Binder mutations against a bacterial cytoplasmic protein

The target was a bacterial cytoplasmic protein with this sequence: MDLNQLVKQMIAFNKAVSDDNFRALTAAHEQTDRMVKQFWEKSPLFPDEGKKAVADWTKTHKKFCDDFKSRVDHNFQEAEYYFGNPKPTDK

The starting design was a 79-residue minibinder: SDNKKLMIDEMLEAILYELIGIAVGADNGSDKEELLKRAENALEQAKEVYEEIDPDDKQLKRIARIFISDSKKLIKKLN

The two are predicted to dock like this:
Amino acid sequence: MDLNQLVKQMIAFNKAVSDDNFRALTAAHEQTDRMVKQFWEKSPLFPDEGKKAVADWTKTHKKFCDDFKSRVDHNFQEAEYYFGNPKPTDK
Amino acid sequence: SDNKKLMIDEMLEAILYELIGIAVGADNGSDKEELLKRAENALEQAKEVYEEIDPDDKQLKRIARIFISDSKKLIKKLN
């Protein structure tokens, strides 16, 4: 197994781990959103002002995570392309 | 920086989940001593996260301050 093949295998492994981590993260976000809606927003223990701020944050947080995953996937795509092709032009 | 922001967001999400669990436990008459320990830990975690947030990220700073305030209210209620 040559060096390029080893690096390709490392990239594929790290991408699979990244995908699993983001899948777990997405599931955690969905559970938190359910808990916020079912309990936090209805709780008399917390002020209404804080409830709106938390709700706004959960929307922004989801967009940030989606954007971050897109950037990570782009980096893996570039790495896979680089090692999936003959050496870059070196003339 | 993006990795740090993601980590801070996830820490805040975990703190929120913990605070909800403490409040539900208090309403259900769960062990006050255990809930107090959890609330004190949540307060400490929220203070630590607050110090790690980018000073220019006003939204995250506000969220951390809300969790600090909510933790203190729970501690007072549980004493």

All structures and binding outcomes described here are computed predictions, and none was measured in an experiment.

The first design changed the binder by L19F + L74F and scored below the start. Leu19, in helix 1, had made no consistent contact with the target, while Leu74, in helix 3, had grazed the target's Leu45. With two bulkier rings, the binder could not be placed reliably. Crowding was a possible cause, but neither mutation could be singled out.

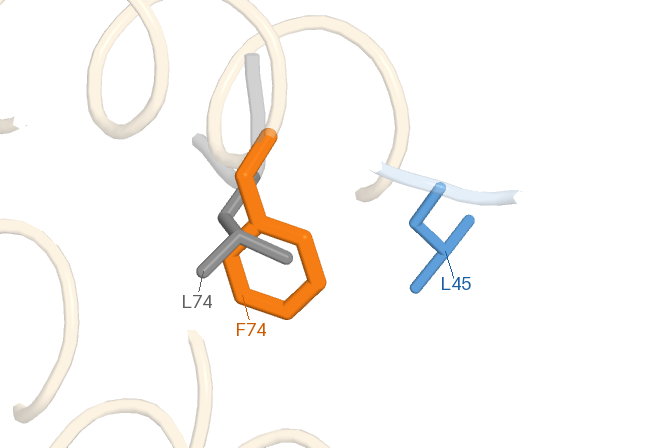
L74F near target Leu45, with the variant overlaid on the earlier design's pose, the old side chain in gray, the new one in orange and the target residue in blue. Each close-up shows one of several predicted models, with close polar atoms joined by dashes; only those that persist from model to model count as bonds in the text.

G21Q, in helix 1, was predicted to boost binding. Gly21 had no stable partner on the target, whereas glutamine just reached the target's Met35. So light a contact explains little, and the benefit may have come from glutamine's greater tendency to form a helix. This design became the incumbent, the best so far and the base for further mutations until another outscored it.

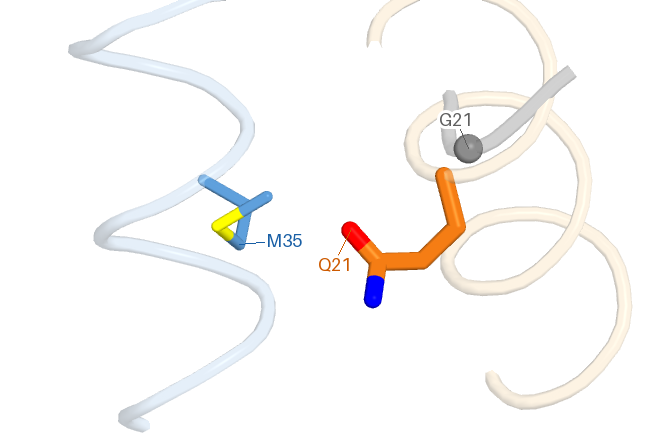
G21Q beside target Met35.

Adding L6Y + K77W made the design less likely to bind, by the model, and both were dropped. Leu6 in helix 1 had rested against the target's Phe64 and Phe68, and Lys77 in helix 3 against its Leu45. The variant gave no trustworthy arrangement of the complex, so what either large aromatic side chain did there remained unknown.

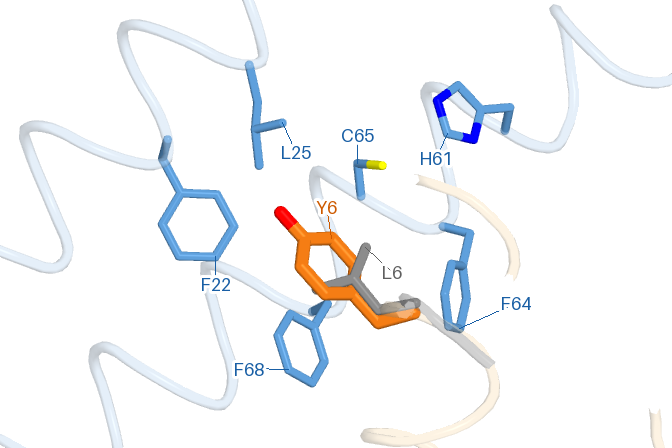
L6Y among target Phe22, Leu25, Phe64, Cys65 and Phe68.

E13K, a charge reversal in helix 1, was predicted to diminish binding. Glu13 had hydrogen-bonded to the target's His29 and lain against His29 and Thr32. Lysine instead met the target's Trp57 and His61, hydrogen-bonding to the latter, while the binder's Leu16 also lost touch with Thr32. The new partners apparently did not make up for those left behind, and Glu13 stayed.

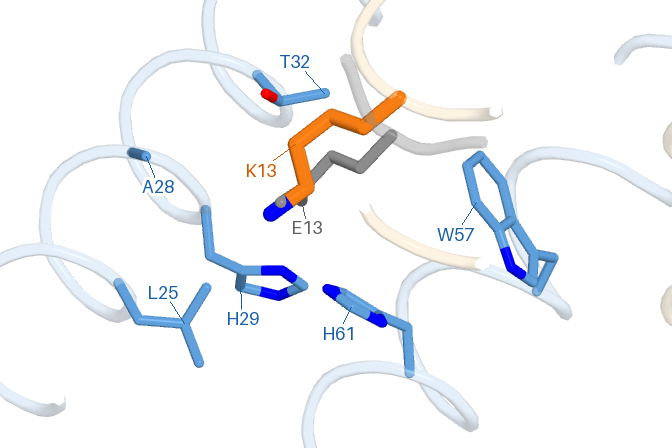
E13K with target His29, Thr32, Trp57 and His61.

With D9G, also in helix 1, the design scored far above the incumbent. Asp9 had hydrogen-bonded to the target's Trp57 and His61, which glycine only brushed. Elsewhere, the binder's Leu6 gained target Cys65, and its Leu16 and Ile66 both gained target Val54, although its Ile63 lost target Ala53. Removing the side chain probably let the helices settle together and avoided the cost of stripping water from a polar group, a cost that hydrogen bonds do not always repay. D9G was carried forward with G21Q.

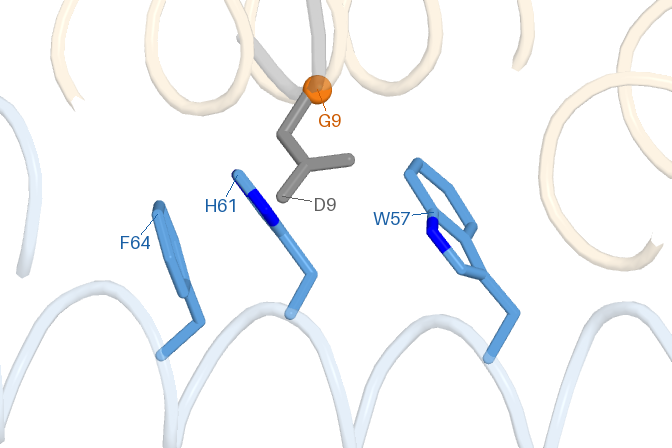
D9G facing target Trp57, His61 and Phe64.

L6F + G9N was predicted to destabilize the complex greatly and was discarded. Phe6 kept leucine's target partners, Phe64, Cys65 and Phe68, and added Phe22 and Leu25. Asn9 restored a hydrogen bond to the target's Trp57 and pressed on His61, but the binder's Leu60 lost its contact with Trp57. Since asparagine resembles the earlier aspartate in shape, refilling position 9 was the likelier cause, though this pair alone could not establish that.

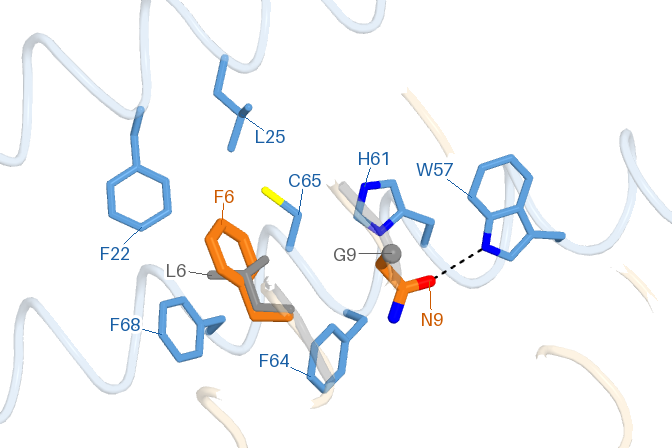
L6F + G9N with target Phe22, Leu25, Trp57, His61, Phe64 and Phe68.

The helix 1 mutation E10L scored below the incumbent. Glu10 had both leaned on the target's Leu25 and hydrogen-bonded to its His61, and leucine preserved only the first contact. The binder's Glu13 picked up hydrogen bonds to target Thr32 and His61, without rescuing the design. Glutamate was retained, and it seemed to suit this spot by offering both a short nonpolar stem and a polar tip.

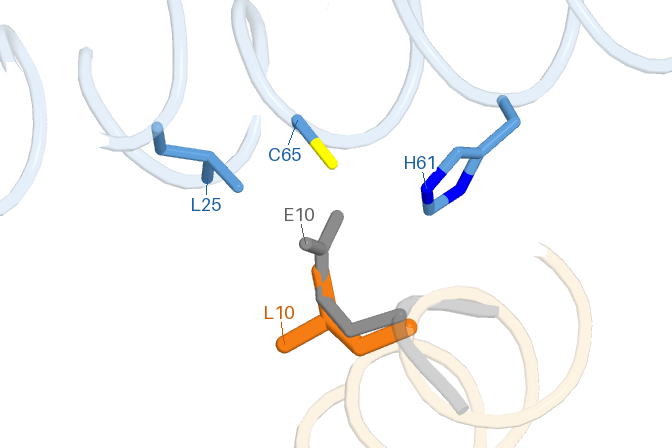
E10L near target Leu25, His61 and Cys65.

By the model, L16S + L74P was far less likely to bind, and neither mutation was kept. Leu16 in helix 1 had nestled against the target's Trp40 and Val54, and Leu74 against its Leu45 and Phe46. No dependable binding geometry emerged for the variant. Serine removes much of a hydrophobic side chain, and proline interrupts a helix's backbone hydrogen bonds, so either or both could have done the damage.

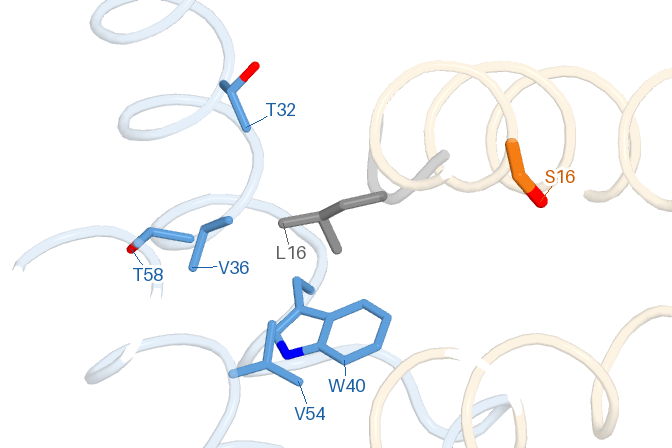
L16S overlaid on the earlier design's pose, with target Val36, Trp40 and Val54.

A23D + I66M left predicted binding essentially unchanged. In helix 1, Asp23 kept alanine's contact with the target's Phe46 and added a hydrogen bond to its Ser43. In helix 3, Met66 stayed on target Gly50 but exchanged Val54 for Ala53. The binder's Lys73 also moved from target Pro47 to Leu45, which its Lys77 released. These trades brought no net advantage, so the incumbent stood.

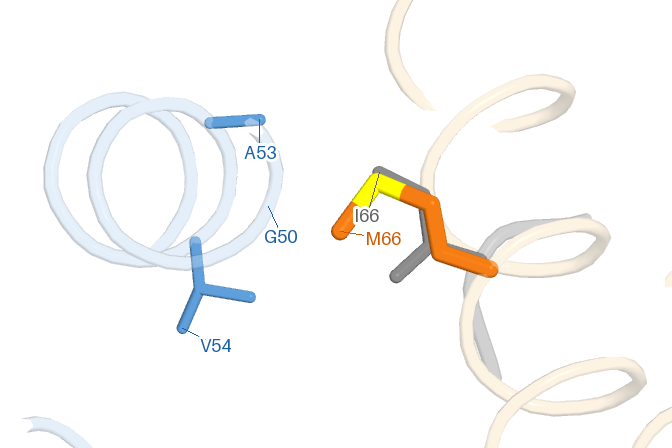
I66M against target Gly50, Ala53 and Val54.

D2L, at the beginning of helix 1, scored level with the incumbent and was not adopted. Asp2 had touched the target's Phe64 and Phe68 and formed a salt bridge with its Arg71. Leucine lay against all three without the charge pairing. Nonpolar contact may have compensated, or the bridge may have been worth little, as is common for those exposed to water.

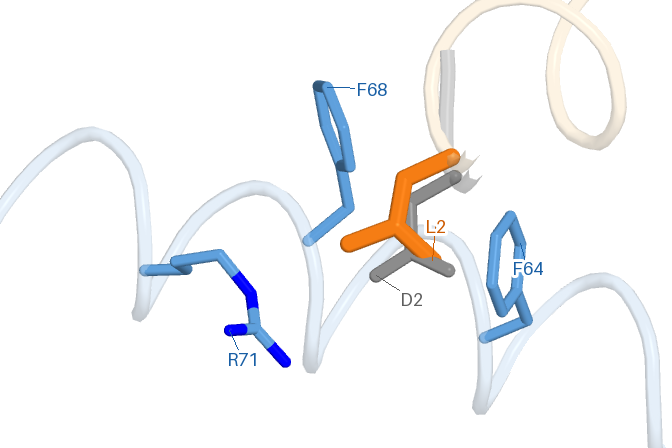
D2L with target Phe64, Phe68 and Arg71.

Two helix 3 mutations, R62S + L74I, were together predicted to diminish binding. Arg62 had only skimmed the target's Ala53, and serine made no lasting contact. Ile74 held the target's Phe46 but lost Leu45, which leucine had also covered. That loss could have mattered, as could the missing charge or the lower helix preference of both replacements. The pair was set aside.

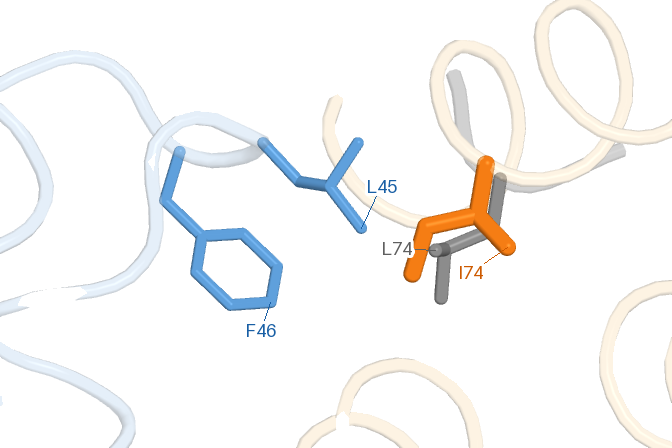
L74I beside target Leu45 and Phe46.

The design carrying E13S + D70E scored far below the incumbent and was rejected. Ser13 made only glancing contacts where glutamate had bonded to target His29 and rested on Thr32. In helix 3, Glu70 kept aspartate's contact with target Phe46, added Leu45 and hydrogen-bonded to the Phe46 backbone. The binder's Leu16 and Ala23 also gained contacts on that loop, but its Leu16 and Ile20 both lost target Trp40, and Ile20 lost Phe39. This suggested a costly shift from the helical hydrophobic surface toward the loop, though which mutation drove it was unclear.

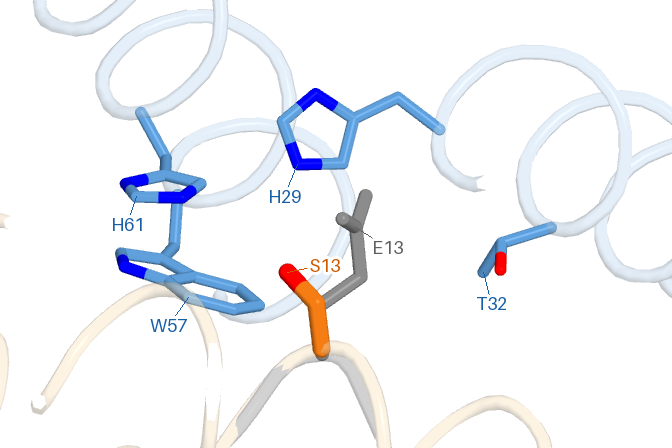
E13S among target His29, Thr32, Trp57 and His61.

D2E + L6F was about as likely to bind as the incumbent, by the model, and was not carried forward. Glu2 reproduced aspartate's contacts, including the salt bridge to target Arg71, and Phe6 again extended to target Phe22 and Leu25. The binder's Arg62 gained a salt bridge to target Glu49, while its Glu13 lost the bond to target His29 and its Ile20 lost target Phe39. Tolerance of Phe6 here strengthened the inference that G9N had been the problem in L6F + G9N.

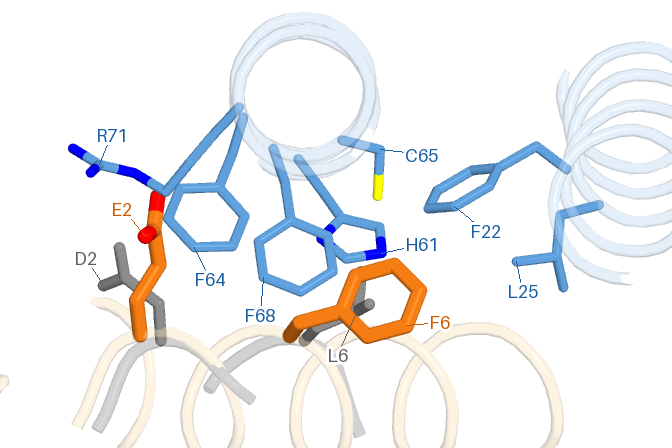
D2E + L6F with target Phe22, Leu25, Phe64, Phe68 and Arg71.

I63Y, in helix 3, was predicted to destabilize the complex severely. Ile63 had fitted against the target's Val54 and Trp57, and with tyrosine there the model could not settle on a placement for the binder. A long, rigid ring with a polar tip was probably a poor match for the space that isoleucine had filled. Ile63 remained.

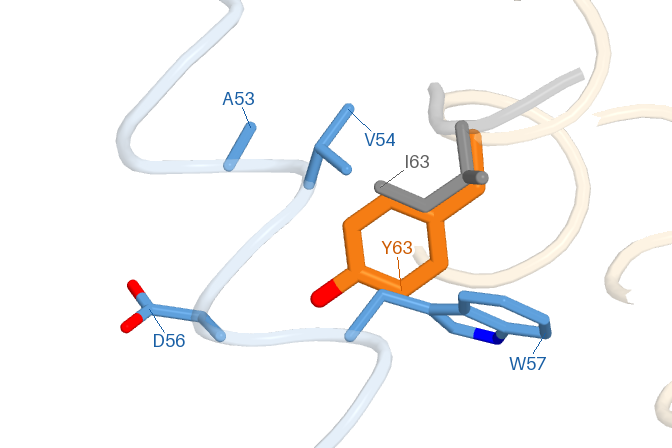
I63Y near target Ala53, Val54, Asp56 and Trp57.

L16I scored below the incumbent. Isoleucine kept leucine's contact with the target's Trp40 but touched Val36 in place of Val54, and added contacts from the binder's Glu10, Glu13 and Ile63 did not offset the change. Because the two side chains are equal in size and differ in where they branch, shape seemed to matter here beyond hydrophobicity. Leucine was kept.

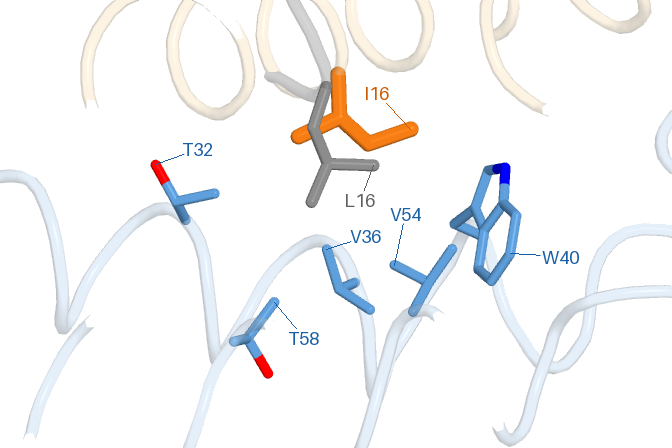
L16I surrounded by target Thr32, Val36, Trp40, Val54 and Thr58.

E13Q made no appreciable difference to predicted binding, and the incumbent stayed. Glutamine lay against the target's His29 and Thr32 without glutamate's hydrogen bond to His29. Read alongside the lysine and serine variants, this suggested that position 13 depended more on a side chain of suitable length beside Thr32 than on a negative charge or that bond.

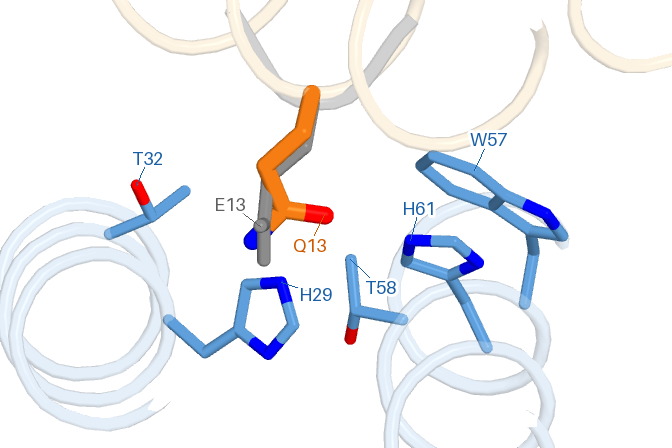
E13Q with target His29, Thr32, Trp57 and His61.

A23R was predicted to destabilize the complex. Arginine maintained alanine's contact with target Phe46 and added a hydrogen bond to the backbone of Leu45. However, the binder's Leu74 lost both of those residues, and its Lys73 lost target Pro47. The long side chain may have pushed this loop away from helix 3, trading hydrophobic contact for a polar one. Ala23 was retained.

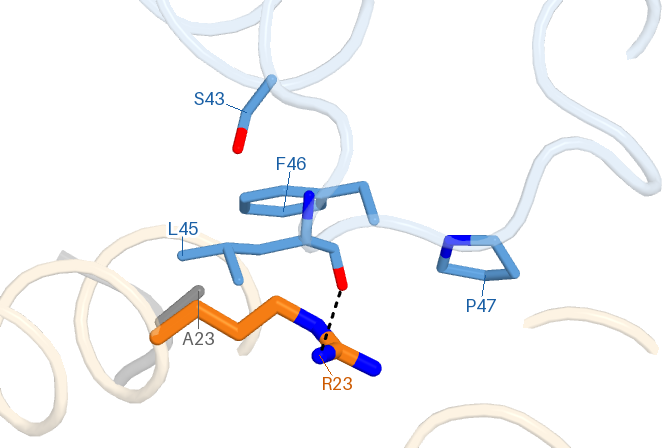
A23R beside target Ser43, Leu45, Phe46 and Pro47.

With N3Y + L16M, the design was less likely to bind, by the model, and both were dropped. Tyr3, early in helix 1, touched the target's Phe68 as asparagine had. Met16 kept target Trp40 and reached Val36 and Thr58 but gave up Val54, and among other shifts the binder's Ile20 lost Val36. The exchange of Val54 for Val36 echoed L16I, although a contribution from N3Y could not be excluded.

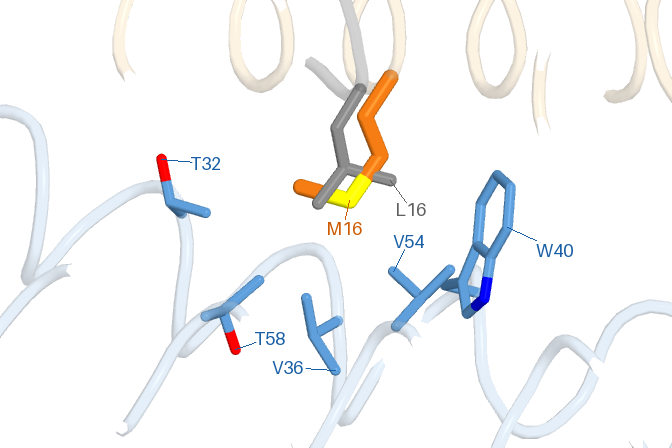
L16M among target Val36, Trp40, Val54 and Thr58.

N3M + Y17V, both in helix 1, was predicted to boost binding and became the incumbent. Met3 retained the contact with target Phe68, offering that ring a more hydrophobic partner than asparagine. Val17 stayed on target Met35 but gave up tyrosine's contact with Gln31. The binder's Glu13 also lost its bond to target His29, and its Ile20 lost target Val36. Better-matched nonpolar surfaces may have helped, but the contacts did not explain the gain, and neither mutation was tried alone.

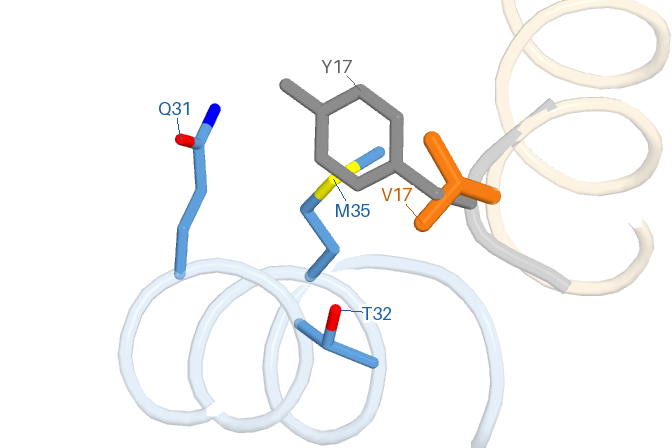
Y17V near target Gln31, Thr32 and Met35.

The best design overall carried N3M + D9G + Y17V + G21Q and scored far above the start, with a confidently predicted interface. Its sequence was: SDMKKLMIGEMLEAILVELIQIAVGADNGSDKEELLKRAENALEQAKEVYEEIDPDDKQLKRIARIFISDSKKLIKKLN

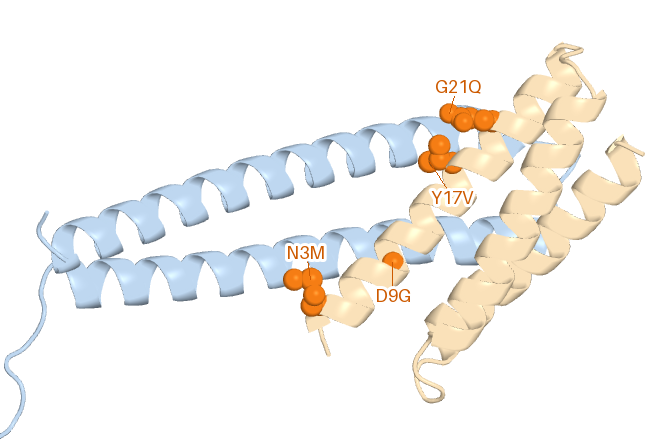
The whole final complex, with the target in pale blue, the binder in pale orange and the side chains that differ from the start as orange spheres.

Against this target, the predictions favored a closely fitted, largely hydrophobic face on binder helices 1 and 3. At its center, binder Leu16 met target Trp40 and Val54, Ile20 met target Met35, Phe39 and Trp40, and Ile63 met target Ala53, Val54 and Trp57. The binder's Leu12, Leu60, Ile66 and Phe67 added cover around Trp57 and Val54. At one end, binder Met3 and Leu6 lay on target Phe68, and at the other a small Ala23, with Asp70 and Leu74, held the target's loop around Phe46.

The clearest preference was for glycine at binder position 9, opposite target Trp57 and His61. The model also favored glutamate at 10 for its polar contact, glutamate or glutamine at 13, glutamine over glycine at 21, and Met3 with Val17 as a pair, while position 2 accepted either an acid or leucine. It disfavored aspartate and probably asparagine at 9, lysine at 13, reshaping Leu16, arginine at 23 and tyrosine at 63. Every design that replaced Leu74 also scored lower, though each carried a second mutation. In general, the predictions favored preserving the hydrophobic fit over adding hydrogen bonds that disturbed it.